# A minibinder across the sheet of a metallo-beta-lactamase domain

The target is a metallo-beta-lactamase domain-containing protein from Hyphomicrobiales.

Target sequence: MAFDVDIRIVDEGRPDLRSLVEVTEFFEGEVFSENGLTVSALRVDHPPVTDCFALRFDHPEGTVVFSSDTAYFPPLADFASGADILVHEAMLAAGVDRLVARTGNGARLKEHLLASHTFAEQAGAIAETAGVGRLVLHHLIPADDPEISQADWIAAVRKSWPGALTIASDGLVVEIADDSSG

The starting design is a 65-residue minibinder: QLRPFSRIRVEFIDDDRGSFHLLSREGTVLAIRIRSDPDRGSRTEIVATTSERRAREALEEMRRQ

Structure prediction before any mutation:
């Protein structure tokens, strides 16, 4: 039997024109459990947005955790404990400095970024504490600075995380390997 | 015959914070979009299905919003 579920978490106070299952309040914990798949949510720290959630997908074939947008949020490590893949947002300190330097209201921008996003080495620290199989950085800040290379991202993460690392780009596919070696 | 790839795949589509598919041998596929928008608020959308085609159609619909 095929099943389809549409679950939406919507920030309060916004109009919504949905015709599917809707949740107008945000919630934590188990969101969905069907066919061996369990989906769990954890509220993360992304001011000024109040309804921002990390997601954990547990399946017998593997576990994947998504940080969503968040400031450095240490409780994510427990939430992501033992996952095969942690997908985490990240900003690069040198890149933030360059972005701030070329922005008319750079001080305000920097305050916002520090309050609502995670440095690459902080994402690495979360991965290390969680003991994940692979860290994938996605939603990078800055995304398009020509002076910043993949090596710069890797070097930042390596300050805290010696494990498997992928820097995601649009269209990338990451798979949990069929590894029977135990 | 050995398989060279995992049965669980995470696909990264566009610059949103996590449009992706999870594909298992039981045919469970998730289309998930996580977006933060200061003007519209945070929105997490999950479509769970046994059809990769339907999951990609849902993802395309999400991207138009």

Its first strand pairs with the target's strand running from Gly171 to Ile176, and its fourth with the target's N-terminal strand. Between these edges, binder Val10, Phe12, Leu30 and Ile32 cover a hydrophobic surface that includes target Phe57, Phe66 and Val87.

All structures are predictions, and effects on binding are computed from them rather than measured. Each variant is built on and compared with the reference, the best design so far. Replacements are always in the binder, and the partners they contact are in the target.

## 1. A48K

Ala48, in the fourth strand, pairs with the backbone of Val5 and rests on Phe32. Predicted affinity is essentially unchanged, and the reference stays. Lysine lies against Ile9 and forms a salt bridge with Glu34, which may merely offset the contacts given up.

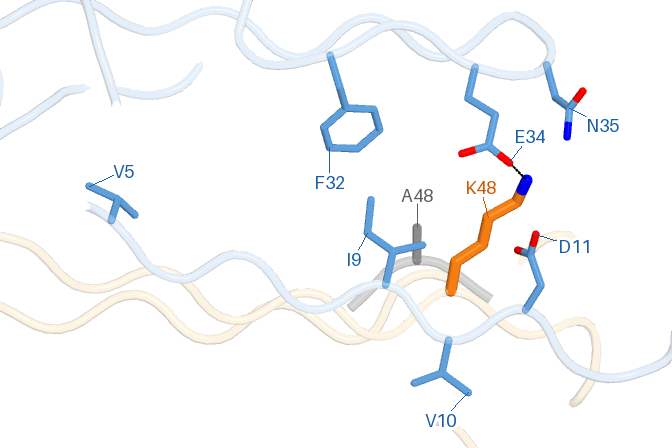
A48K near target Val5, Ile9, Phe32 and Glu34, with the old side chain gray, the new one orange and target residues blue. Only one of the repeated predictions is pictured each time, with dashes for its possible hydrogen bonds; a bond that most other predictions lack is treated as absent in the text.

## 2. H21Y and S42G

His21, in the second strand, has no consistent partner. Ser42, in the fourth, hydrogen-bonds to the backbones of Asp11 and Asp51 and touches Cys52. Predicted affinity rises sharply, and the variant becomes the reference.

Tyr21 packs against Phe66 and Val87 and hydrogen-bonds to His138, while Gly42 only grazes the target. An aromatic ring with a polar tip plausibly suits this partly hydrophobic site, although the two replacements share the credit.

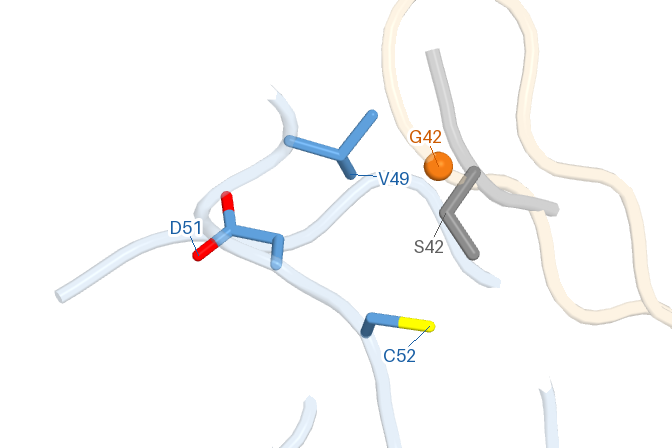
S42G beside target Val49, Asp51 and Cys52.

## 3. F12M, D14H, R43N and I46W

In the first strand, Phe12 sits among Val87, Val136, His138, Ala168, Leu172 and Val174, and Asp14 makes a backbone hydrogen bond with Asp170. In the fourth, Arg43 forms a salt bridge with Asp4, and Ile46 touches Ile7. The variant ranks far worse, with no reliable placement on the target. Losing the enclosed phenyl ring is one possible cause among several.

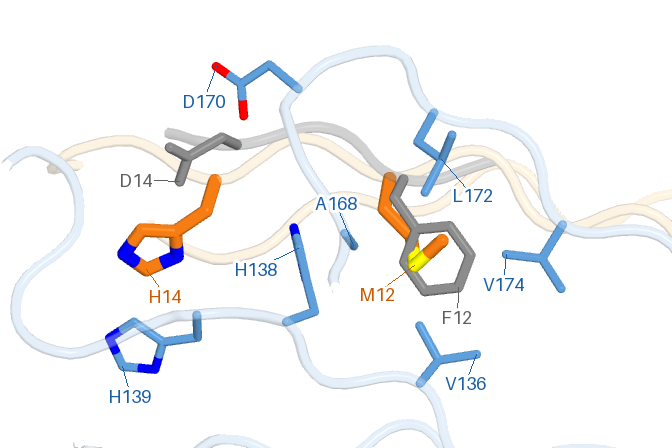
F12M and D14H near target Val136, His138, Asp170 and Val174.

## 4. T28E and I32H

Both sites are in the third strand, where Thr28 hydrogen-bonds to Asn35 and Ile32 lies on Phe57 and Phe66. The pair is predicted to be very harmful, and the binding arrangement becomes uncertain. A polar imidazole is probably a poor match for that aromatic surface, though the glutamate may contribute.

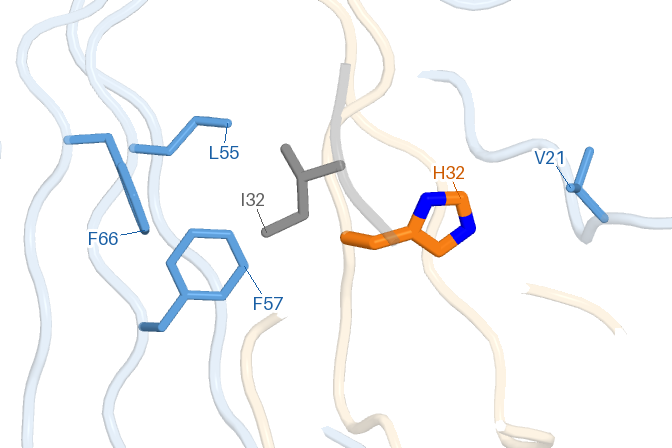
I32H among target Leu55, Phe57 and Phe66.

## 5. I8P and S36D

Ile8, in the first strand, contacts His59, Gly62 and Ile176, while Ser36, in the third, hydrogen-bonds to Asp69. Predicted affinity falls. Pro8 keeps the backbone pairing with Ile176 but loses His59 and Gly62. Asp36 reaches His46 and Cys52 yet puts a negative charge beside Asp69, so both poorer packing and repulsion are plausible.

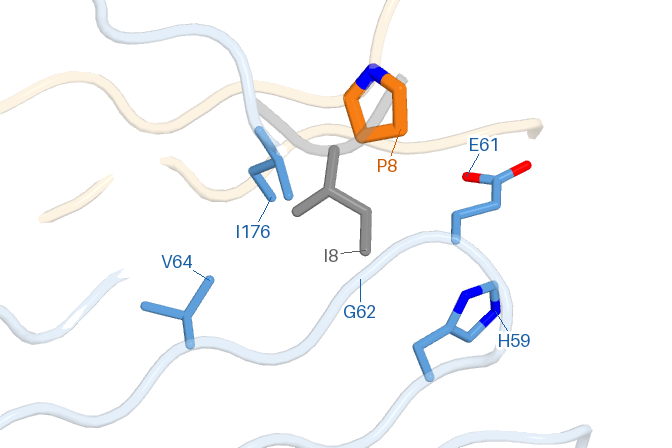
I8P near target His59, Glu61, Gly62 and Ile176.

## 6. L23Y, S36D, T44I and E45Y

Leu23, in the second strand, covers Phe57 and Val64, and Ser36 bonds to Asp69. Thr44 pairs with the backbone of Asp6, whose charge lies close to that of binder Glu45. This combination ranks far worse.

The binder shifts, leaving Tyr23 and Asp36 without stable partners. Ile44 finds Phe3 and Leu55, and Tyr45 lies on Asp6, but these contacts apparently cannot make up for the central losses.

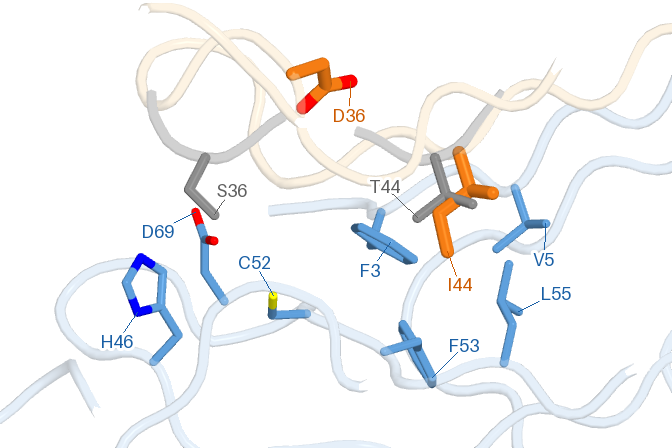
T44I and S36D with target Phe3, His46, Leu55 and Asp69.

## 7. D14A

Asp14 makes a backbone hydrogen bond with Asp170. The replacement is expected to enhance affinity, and it is carried forward. Alanine scarcely meets the target, but neighboring binder Asp15 now contacts His138 and hydrogen-bonds to His139. Removing a carboxylate near Asp170 may let this end of the strand settle.

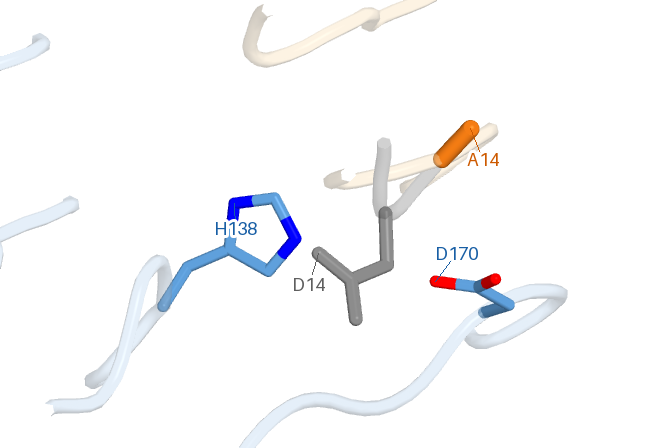
D14A beside target His138 and Asp170.

## 8. F5L, V10H, R25Q and L30K

Phe5, in the N-terminal loop, has no lasting contact. Val10 lies on Val64 and Phe66, Arg25 engages His59 and Glu61, and Leu30 covers Leu37 and Phe57. Predicted affinity is much lower, and no dependable complex emerges. Polar side chains at two hydrophobic positions are likely liabilities, as is the loss of the arginine's charge.

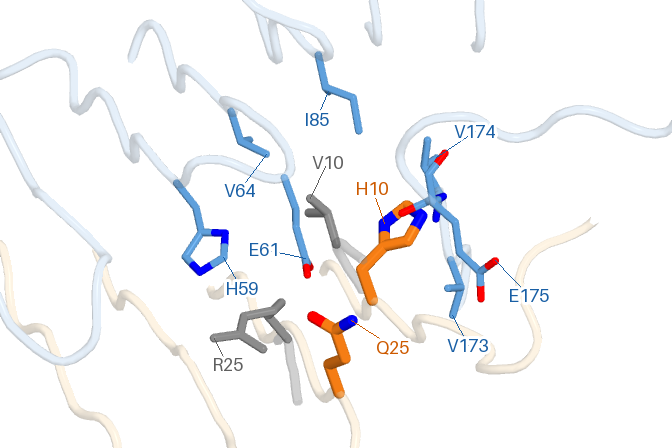
V10H and R25Q, laid onto the reference pose, near target His59, Glu61, Val64 and Val174.

## 9. G42A

Gly42 only brushes Asp4, Val49 and Asp51. Adding a methyl group is predicted to be very harmful. Alanine makes similarly faint contacts, while binder Asp15 loses His138 and His139. Local packing does not explain so large an effect. The backbone may need glycine's flexibility, which would also fit the earlier gain when serine was replaced.

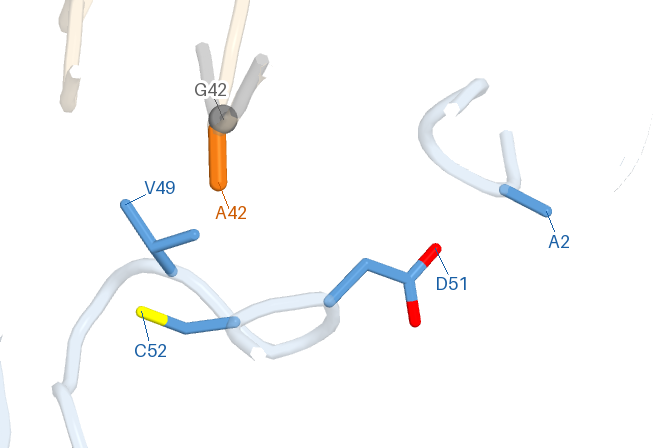
G42A near target Val49, Asp51 and Cys52.

## 10. R9Q and A48R

Arg9 lies along Val173 and Glu175. In the current reference, Ala48 pairs with the backbones of Arg8 and Val10 and touches Ile9. The variant ranks worse.

Gln9 keeps both neighbors and hydrogen-bonds to Glu175. Arg48 forms salt bridges with Asp11 and Glu34, but the pairing with Arg8 disappears, and binder Thr44 leaves Leu55. The new ion pairs may come at the expense of the strand's fit.

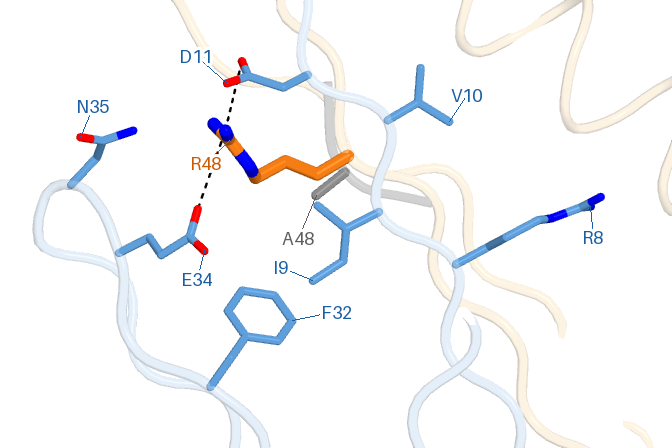
A48R near target Arg8, Val10, Asp11 and Glu34.

## 11. R9K and L30R

Arg9 contacts Val173 and Glu175, and Leu30 rests on Leu37 and Phe57. Predicted affinity drops steeply, and the binder cannot be placed with confidence. Since lysine preserves the charge at position 9, the likelier culprit is arginine on the hydrophobic patch.

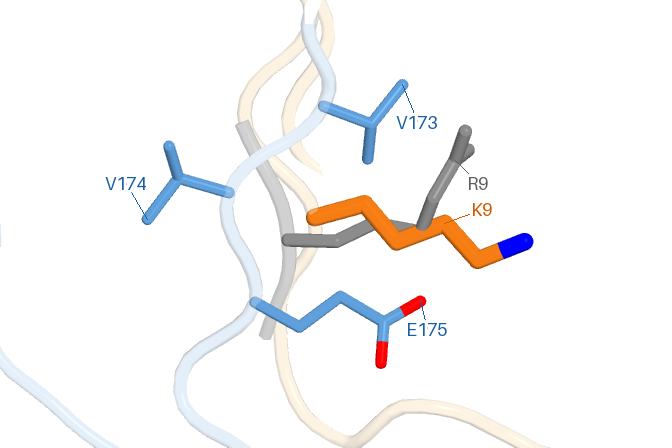
R9K beside target Val173, Val174 and Glu175.

## 12. R9Q, F12A, A14S and L30F

Arg9 borders Glu175, Phe12 fills the pocket by Val87, Ala14 skims His138 and Asp170, and Leu30 meets Leu37 and Phe57. Together the replacements are expected to reduce affinity greatly, and they yield no trustworthy pose. Alanine would leave the pocket largely empty, and phenylalanine could crowd position 30, but neither effect is isolated.

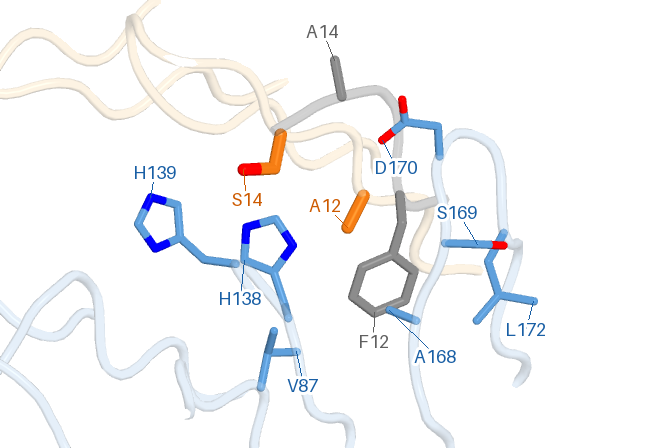
F12A and A14S near target Val87, His138, Asp170 and Leu172.

## 13. F5Y, F12K, A14S and R54N

Phe12 occupies its pocket, whereas Phe5, Ala14 and the helix residue Arg54 make little or no contact. The variant ranks far worse, with its placement unresolved. Burying a lysine among nonpolar side chains is the most plausible cost.

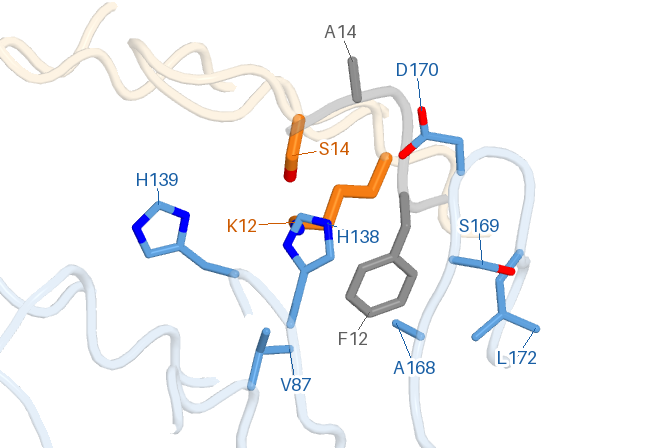
F12K and A14S, laid onto the reference pose, near target Val87, His138, Ala168 and Asp170.

## 14. E26R

Glu26, in the loop after the second strand, has no regular partner. Predicted affinity is far lower with the charge reversed. Arginine finds no partner either, and binder Asp15 loses its hold on His138 and His139. The contacts do not reveal why.

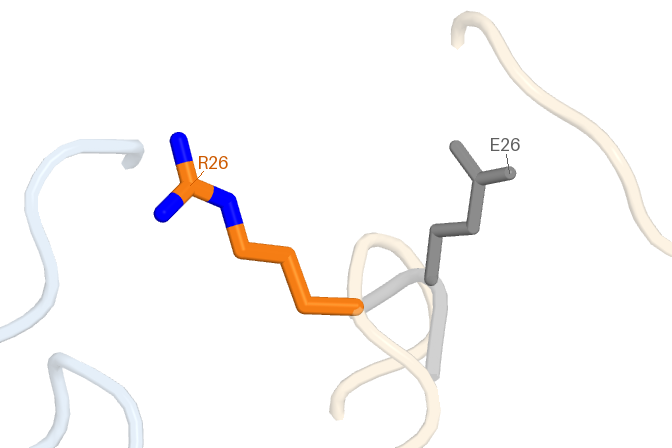
E26R, with the old binder laid onto the new pose and no target residue close enough to draw.

## 15. F5G, I13Y, E26R and I34S

Phe5 and Glu26 make no sustained contact. Ile13 grazes Asp170 and Gly171, and Ile34, in the third strand, packs against Leu55, Phe66 and Ser68. The set is predicted to be helpful and becomes the reference.

Gly5 pairs with the backbone of Asp178, and Tyr13 lies on Asp170 and Gly171 with a backbone hydrogen bond to His138. Ser34 hydrogen-bonds to Ser68. Arg26 now forms salt bridges with Glu61 and Asp178, and binder Arg7 gains one with Asp84. Since E26R alone ranks far worse, its effect appears to depend on its companions, perhaps through a rearranged N-terminal loop.

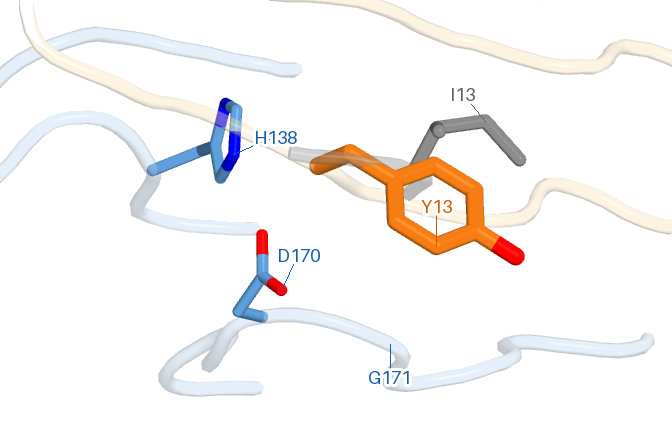
I13Y beside target His138, Asp170 and Gly171.

## 16. R7M, I8E, F12L and G41A

Arg7 forms a salt bridge with Asp84 and lies along Ile176 to Asp178. Ile8 contacts Val64, Asp84 and Ile176, Phe12 fills its pocket, and Gly41 just reaches Val49. Predicted affinity falls heavily, and no convincing complex forms. Trading a positive charge for a negative one near Asp84 probably hurts, as may the smaller side chain at position 12.

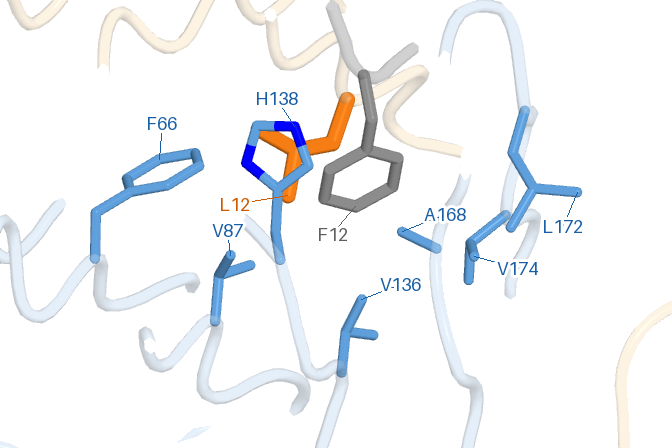
F12L, laid onto the reference pose, among target Phe66, Val87, Val136 and Val174.

## 17. I46L and A48R

Ile46 packs against Ile7, Leu55 and Phe57, while Ala48 lightly touches Leu37. The pair ranks far worse. Arg48 gains Phe32 and a salt bridge with Glu34, but Leu46 makes only glancing contacts, and binder Gly5 and Arg7 lose their bonds to Asp178 and Asp84. Isoleucine's branching may fit this strand better, though arginine at 48 has accompanied a decline before.

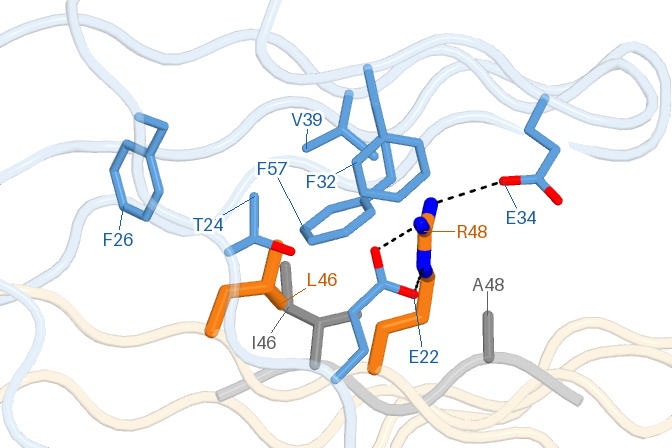
I46L and A48R near target Phe26, Phe32, Glu34 and Phe57.

## What the predictions favor

The best design is variant 15, which carries F5G, I13Y, D14A, H21Y, E26R, I34S and S42G. It ranks far better than the start, and its interface is predicted with confidence.

Final sequence: QLRPGSRIRVEFYADDRGSFYLLSRRGTVLAIRSRSDPDRGGRTEIVATTSERRAREALEEMRRQ

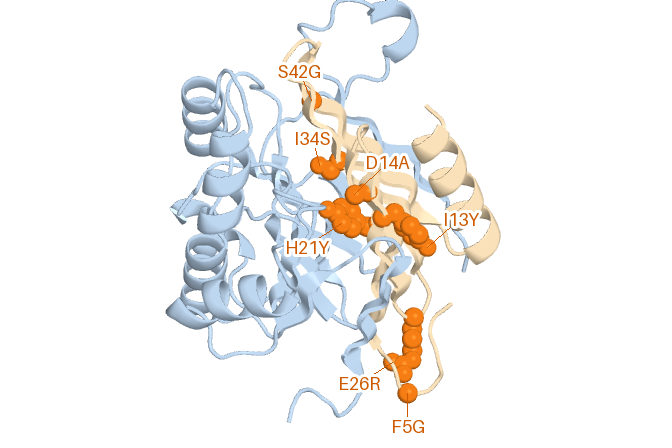
The final complex, with the target pale blue, the binder pale orange and the side chains that differ from the start as orange spheres.

The predictions favor a first strand paired along target Gly171 to Ile176, with binder Phe12 in the pocket by Val87 and Val136 and binder Tyr21 bridging Phe66 and His138. Aliphatic side chains at binder positions 8, 10, 23, 30, 32 and 46 cover the hydrophobic face around target Phe57, Val64 and Phe66. Much of this evidence comes from combined replacements, so individual requirements remain inferences.

At the rim, binder arginines meet target Glu61, Asp84, Glu175 and Asp178, although Arg26 is favored only in combination. Serines at binder positions 34 and 36 supply hydrogen bonds to target Ser68 and Asp69. Single replacements support alanine over aspartate at binder position 14 and glycine over alanine at 42.

The predictions discourage replacing binder Phe12, putting charged or polar groups on the hydrophobic face, and placing carboxylates beside target Asp69, Asp84 or Asp170. A salt bridge from binder position 48 to target Glu34 brings no predicted gain in any variant that forms it.